# Antibody recognition of a DUF971 domain-containing protein

The target is a DUF971 domain-containing protein from Blastocatellia bacterium.

Target sequence: MNAHAAVRPRAIKKIGASELHILWSDGHTSIYRASYLRRHCRCALCVDEWTGRPLLAPEAIPDDLTIVSVELVGQYALHFQWSDGHSTGIYPFAQLRALCPCEQCAGASSSHAPLT

Starting Fv, numbered sequentially along each chain: VH: DVQLQESGPSLVKPSQTLSLTCSVTGDTGGVLEWSWIRKFPGNRLEYMGYVYFNGSASYNPSLKSRISITRDTSKNQYYLDLNSVTTEDTATYYCANLPEGYWGQGTLVTVSA VL: DIVLTQSPATLSVTPGNSVSLSCRASQSLSNGLHWYQQKSHESPRLLIKYVSTLESGIPSRFRGRGRGTRFRLSINSVETEDFGMYFCQQLKGDNYTFGGGTKLEIK

This is the structural model for those sequences.
């Protein structure tokens, strides 16, 4: 069960060109690389809406991808413009919290299996 | 390049409502909440509460019956109302964003008959 | 509410010596702890964010460490401009709280 379903951000900051930092209401701070978030995009250009199959090859996303802009969507999500020109993805806060790549959050899954 | 400025009365009589305004200028990208903090004589800091960008507010339980924090996003202004003040409410009042450490200059409010 | 207890309340030091200030939390914190300096008639100045990250423009003689419930601020080779009040502040709870402060004064 997802223990992060009720969190909200208390601060969101782009650090340099390639990092996003979020302070969550549970007191946790998440640090995301732009390329990491881009590889997890779930828009219709990146994931087949009907089959769920990835349409995005992760290796096509450069490690030095940058965030051109980030905006709030309503009160529930973020929208990014990426340096590769992609801008169709929306990331709900629950999804972002679940994607936290830190050792503590990754270790809580108690597996080495990658998240989708 | 974020600047905060508190304004309001410097003297308030007991039993009245203390009302302060925080005016915010500059690039506030990523700021989701604005808080009020006060410093008492003797250098003790007390967090009073915040208003979130959706208009909801959360208050220090010790003040909850007397406090209101609100906003007017069209003016980039944030307001503190503290009801039924006593001399114990004499303090320097700050508006702030605490995750990034942005603070106003502070305004001394004296509660005296 | 999360209570932050700072010690000592007052620390007297000769310039050039090093000091360490303690902040103890009533419950375990994640990374949500900031350190501030406040001099007379000034607003609090952020020194260290998220336990150990030095804020831009703050001299490298300031260093933050800690985890769990125990946190420290170190100042190597104290300078005369360092005298004043120091506060820790937690960001884990919805109701942010501050420590009672440590006054750093000249010996």

All structures and outcomes come from comparing computed models, and none is measured.

1. With the light-chain edit Y50L, affinity for the target will probably stay about the same. The CDR-L2 tyrosine only grazes target L23 and T29, whereas the leucine packs against T29. Elsewhere, new backbone hydrogen bonds to target G27 and R10 come with some lost heavy-chain packing on target P9 and R10, and these changes may cancel out. The starting design remains the parent, the design on which the next variant is built.

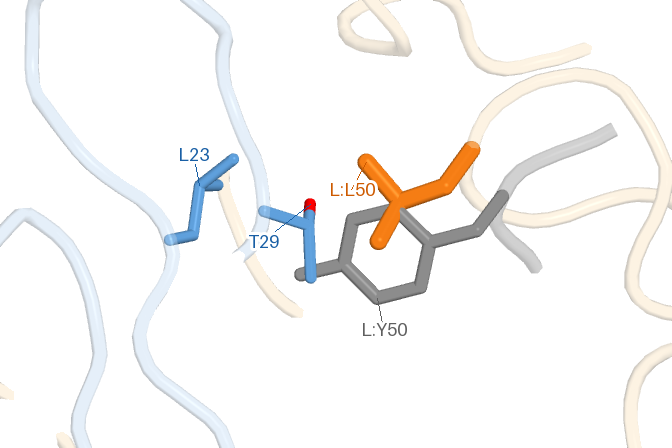
Light-chain Y50L beside target L23 and T29, with the old side chain gray, the new one orange and target residues blue. Here and below, any dashes link polar atoms that lie close in one sampled model; only those that persist from model to model count as bonds in the text.

2. Heavy-chain L32M, when compared with the parent, is predicted to produce roughly equivalent binding. The CDR-H1 leucine lies against target P9, R10, A11 and I12. Methionine keeps these contacts and also reaches target L72, but the extra hydrophobic contact brings no evident benefit. The edit is not kept.

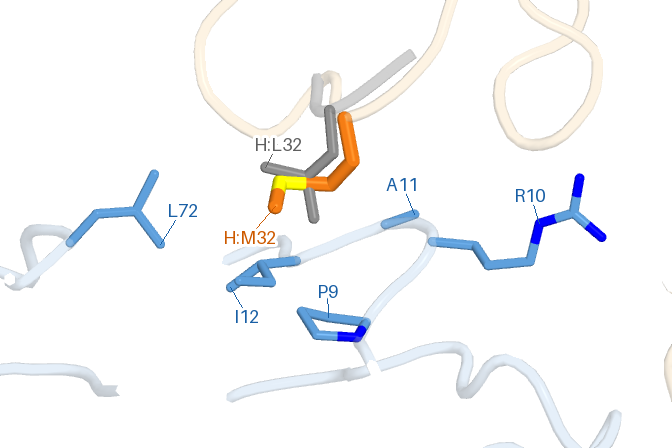
Heavy-chain L32M with target P9, R10, A11, I12 and L72.

3. Relative to the parent, heavy-chain Y50N is expected to bind far worse. This CDR-H2 tyrosine hydrogen-bonds to target R8 and packs against both R8 and R10. With asparagine, no reliable bound arrangement emerges. A short amide presumably offers neither the reach of tyrosine nor its broad face for arginine to lie against. Tyrosine stays.

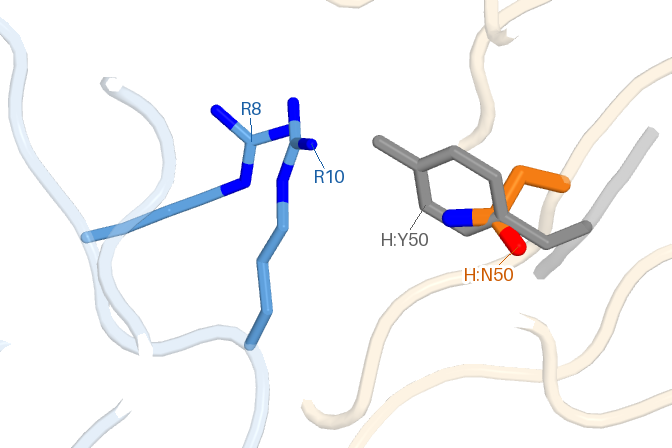
Heavy-chain Y50N with target R8 and R10.

4. The variant with heavy-chain P99H and Y102F should, by prediction, bind about as well as the parent. Both positions are in CDR-H3. Histidine keeps the proline's contact with target L23 and trades target A11 for R10, while phenylalanine gives up the tyrosine's marginal contact with target K13. Heavy-chain L32 gains a backbone hydrogen bond to target R10, but some packing is lost elsewhere. Neither edit is carried forward.

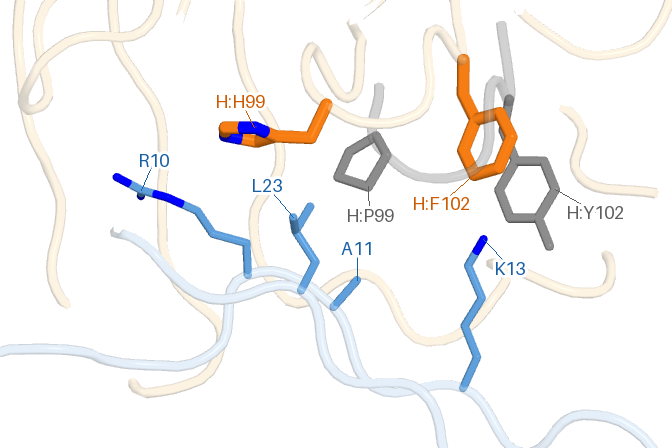
Heavy-chain P99H and Y102F with target R10, A11, K13 and L23.

5. With heavy-chain N54D, predicted affinity increases. The CDR-H2 asparagine packs against target Q75 and hydrogen-bonds to it, and the aspartate retains only the packing. These contacts do not explain the gain, although a negative charge may suit a surface that presents target R8 and R10. This variant becomes the parent.

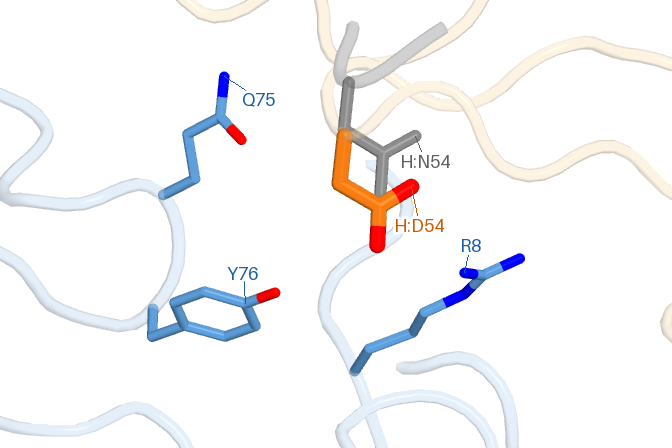
Heavy-chain N54D with target R8, Q75 and Y76.

6. Heavy-chain Y52Q together with light-chain Y50E produces far looser predicted binding than the parent. Heavy-chain Y52, in CDR-H2, rests on target R8 and P9 and hydrogen-bonds to the P9 backbone, whereas light-chain Y50 is peripheral. The variant cannot be placed on the target with confidence. Loss of the well-engaged heavy-chain ring is the likelier cause, but the pairing leaves this open. Both edits are discarded.

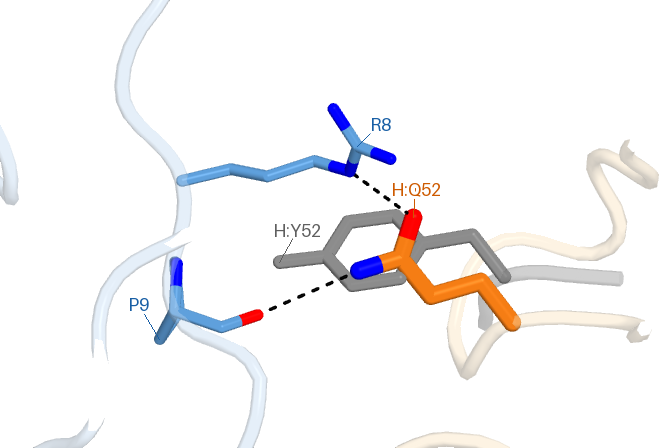
Heavy-chain Y52Q with target R8 and P9.

7. Relative to the parent, the combination of heavy-chain Y50F and light-chain L91F is predicted to bind worse. Without its hydroxyl, heavy-chain residue 50 loses the hydrogen bond to target R8, which it now scarcely meets, and no longer packs on target R10. In CDR-L3, light-chain F91 preserves the leucine's packing on target L23 and adds a backbone hydrogen bond to R10. The light chain also gains contacts with target G27 and T29. The losses point toward the missing hydroxyl, though neither edit is tested alone. The parent stands.

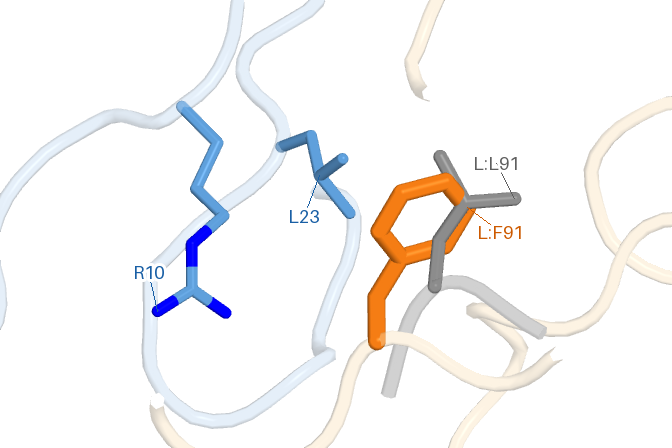
Light-chain L91F with target R10 and L23.

8. The variant carrying heavy-chain Y52W and light-chain D94Q is expected to bind less tightly than the parent. Tryptophan maintains the tyrosine's contacts and extends to target F93. In CDR-L3, glutamine keeps the backbone hydrogen bond to target R10 but, being neutral, cannot form the aspartate's salt bridge. The lost charge pair is a plausible cause, as is a poorer fit of the larger ring. Neither edit is retained.

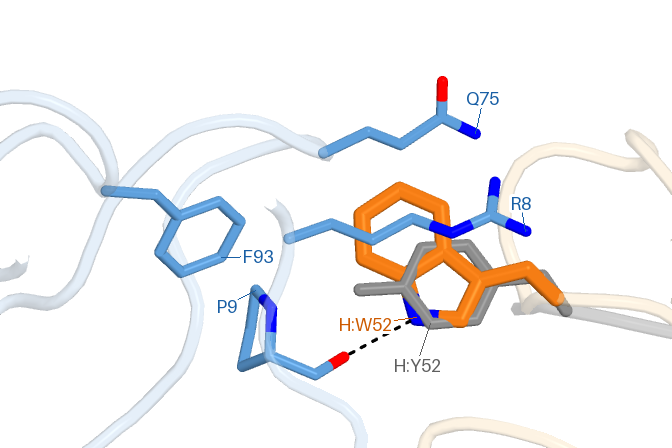
Heavy-chain Y52W with target R8, P9, Q75 and F93.

9. With heavy-chain P99M and light-chain D94Q, predicted affinity falls sharply. In the parent, the proline packs on target A11 and L23, and the aspartate pairs with target R10. The variant has no dependable modelled pose, so its contacts cannot be read. Both variants containing D94Q fare poorly, which suggests that the acid matters, but each carries another edit. The parent is unchanged.

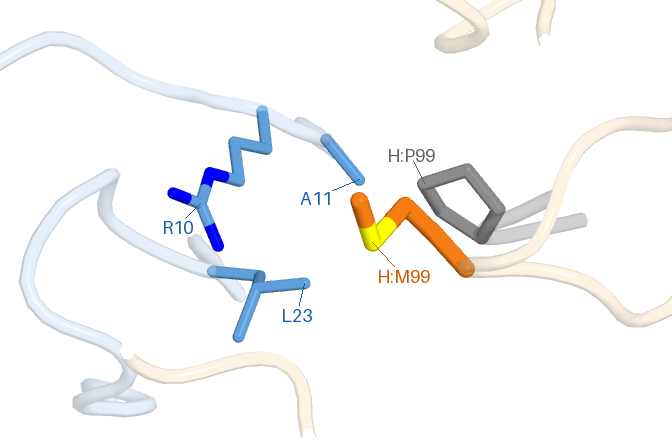
Heavy-chain P99M with target R10, A11 and L23.

10. Heavy-chain L32I with light-chain Y96Q, when compared with the parent, produces looser binding in the models. Isoleucine still covers target P9 through I12 but misses target L72, which the leucine touches in this parent. In CDR-L3, glutamine still packs on target R10 but lacks the tyrosine's hydrogen bond and aromatic face. Heavy-chain Y50 also slips off R10, and new contacts elsewhere apparently do not compensate. The two effects cannot be separated, and both edits are dropped.

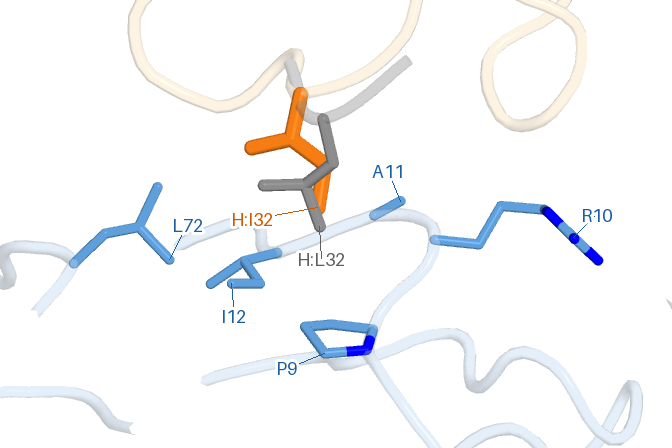
Heavy-chain L32I with target P9, R10, A11, I12 and L72.

11. Relative to the parent, the combination of light-chain G32L and Y96W is predicted to bind better. The CDR-L1 glycine has no stable target contact, whereas leucine packs against target D26. Tryptophan packs on target R10 without the tyrosine's hydrogen bond. Because the glutamine of variant 10 also lacks that bond, an aromatic face against the arginine may matter more here. The binder also shifts, forming heavy-chain backbone hydrogen bonds with target R10 and I12 and easing the proximity of two positive charges, light-chain K49 and target K13. Neither edit can take sole credit, and both enter the new parent.

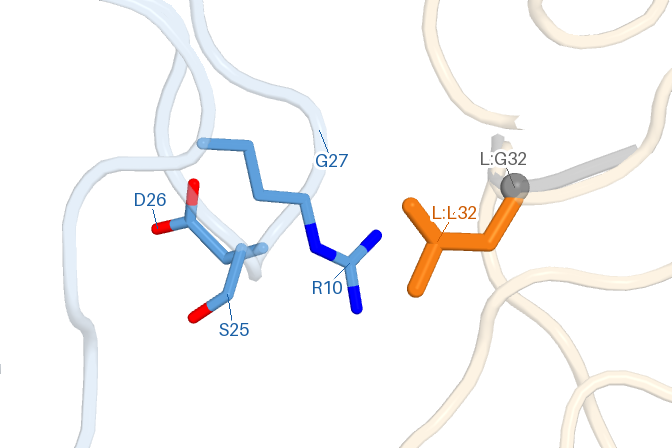
Light-chain G32L with target R10, S25, D26 and G27, the old binder overlaid on the new pose.

12. The variant with heavy-chain Y52H and light-chain G93A should, by prediction, bind far less tightly than the parent. Histidine preserves the tyrosine's packing on target R8 and its hydrogen bond to the target P9 backbone. Alanine, in CDR-L3, loses the glycine's backbone hydrogen bond to target R10. Light-chain L91 loses its own bond to R10 and light-chain L32 leaves target D26, although light-chain D94 regains a salt bridge with R10. The loop may need glycine's flexibility, but the smaller ring could also be responsible. Both edits are set aside.

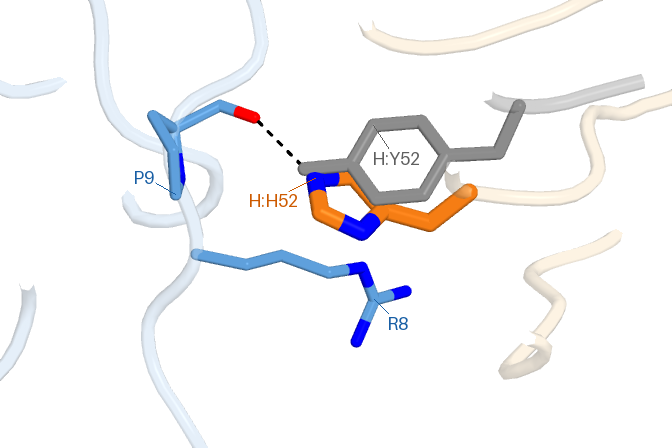
Heavy-chain Y52H with target R8 and P9.

13. With heavy-chain G30L, affinity is expected to increase. The CDR-H1 glycine contributes only a backbone hydrogen bond to target I12. Leucine exchanges this for packing against target I12, V70 and E71, probably burying nonpolar surface that glycine cannot cover. The binder shifts again: heavy-chain L32 meets target L72, heavy-chain Y50 moves its packing from target R8 to R10, and heavy-chain S56 hydrogen-bonds to R8. The gain belongs to this single edit, which is carried forward.

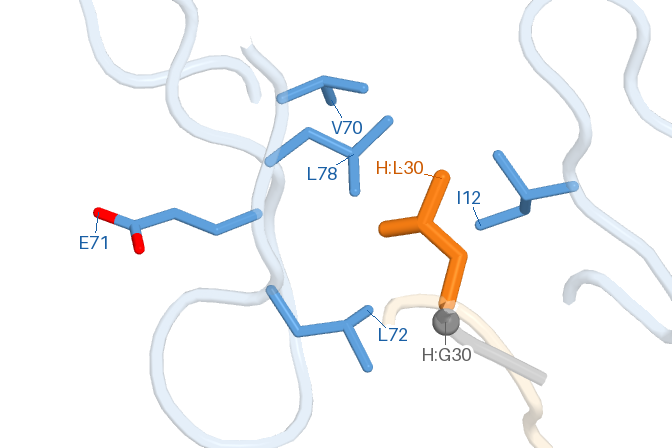
Heavy-chain G30L with target I12, V70, E71, L72 and L78, the old binder overlaid on the new pose.

14. Heavy-chain L32V and F53Q, when compared with the parent, together produce tighter predicted binding. Valine touches only target R10 and L72, giving up P9, A11 and I12. In CDR-H2, glutamine surrenders the phenylalanine's packing on target L72 and F93, but stays against target Q75 and hydrogen-bonds to its backbone. Light-chain D94 also gains a backbone hydrogen bond to target R10. The added polar bonds may outweigh the lost packing, though the share of each edit is unknown. This variant becomes the parent.

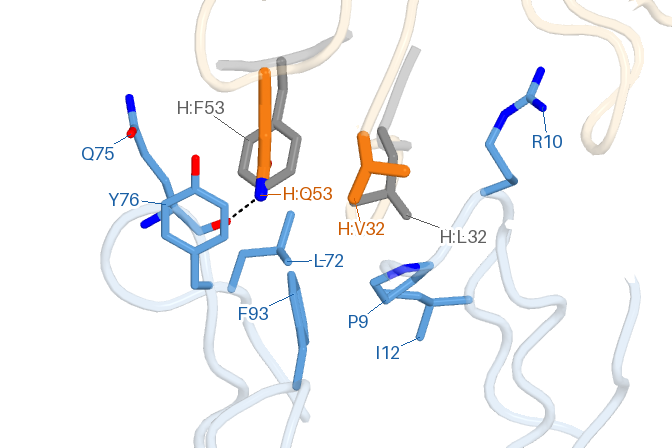
Heavy-chain L32V and F53Q with target P9, R10, I12, L72, Q75, Y76 and F93.

15. Relative to the parent, heavy-chain Y52E is predicted to bind far worse. Glutamate forms a salt bridge with target R8 but abandons the tyrosine's packing and hydrogen bond at target P9. Heavy-chain E33 also loses its salt bridge with target R10, and heavy-chain Y50 its hydrogen bond to R8. The tyrosine appears to support a network that one new charge pair cannot replace, and it is retained.

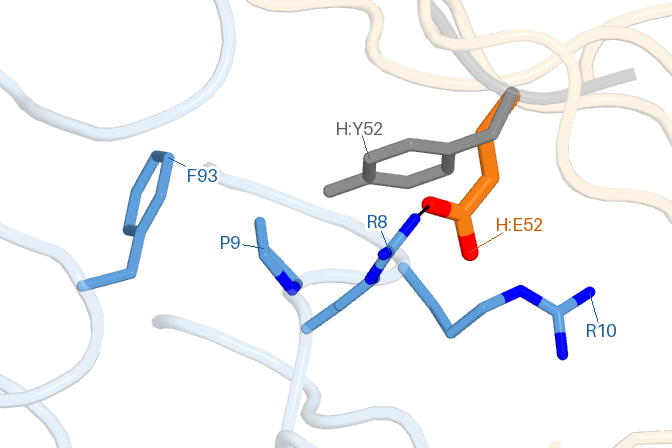
Heavy-chain Y52E with target R8, P9, R10 and F93.

The best design overall is variant 14, carrying heavy-chain G30L, L32V, F53Q and N54D and light-chain G32L and Y96W. Its interface is modelled with confidence, and it is predicted to bind far better than the starting design.

Final sequence: VH: DVQLQESGPSLVKPSQTLSLTCSVTGDTGLVVEWSWIRKFPGNRLEYMGYVYQDGSASYNPSLKSRISITRDTSKNQYYLDLNSVTTEDTATYYCANLPEGYWGQGTLVTVSA VL: DIVLTQSPATLSVTPGNSVSLSCRASQSLSNLLHWYQQKSHESPRLLIKYVSTLESGIPSRFRGRGRGTRFRLSINSVETEDFGMYFCQQLKGDNWTFGGGTKLEIK

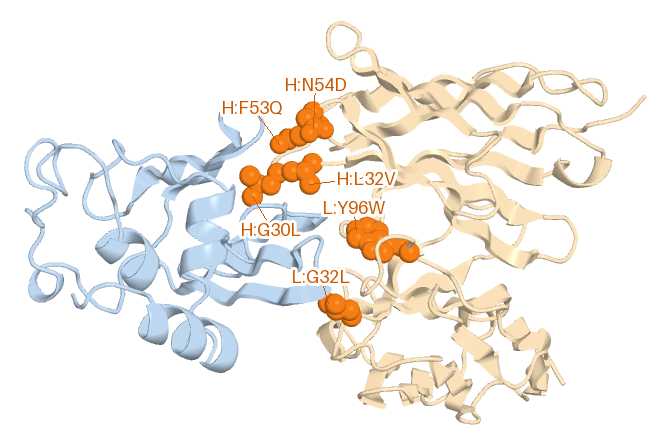
The whole final complex, with the target pale blue, the binder pale orange and side chains that differ from the start as orange spheres.

The predictions favor a binder that surrounds target R8 and R10 with acids and aromatic rings. In the final model, heavy-chain E33 and light-chain D94 form salt bridges with R10, while heavy-chain Y50 and light-chain W96 pack against it. R8 pairs with heavy-chain D54, which now also hydrogen-bonds to target Y76, and is further held by heavy-chain Y50, Y52 and S56.

Around this center, the models favor aliphatic side chains on nonpolar surface: heavy-chain L30 on target I12 and V70, heavy-chain V32 on target L72, and light-chain L32 and L91 on target L23. Heavy-chain Q53 supplies an amide for the target Q75 backbone, and heavy-chain E100 an acid for target K13.

The clearest thing to avoid is replacing heavy-chain Y50 or Y52, since every variant that does so is predicted to bind worse, even when the replacement is aromatic or adds a salt bridge. Neutralizing light-chain D94 or enlarging light-chain G93 also looks unfavorable, though the evidence comes only from paired edits.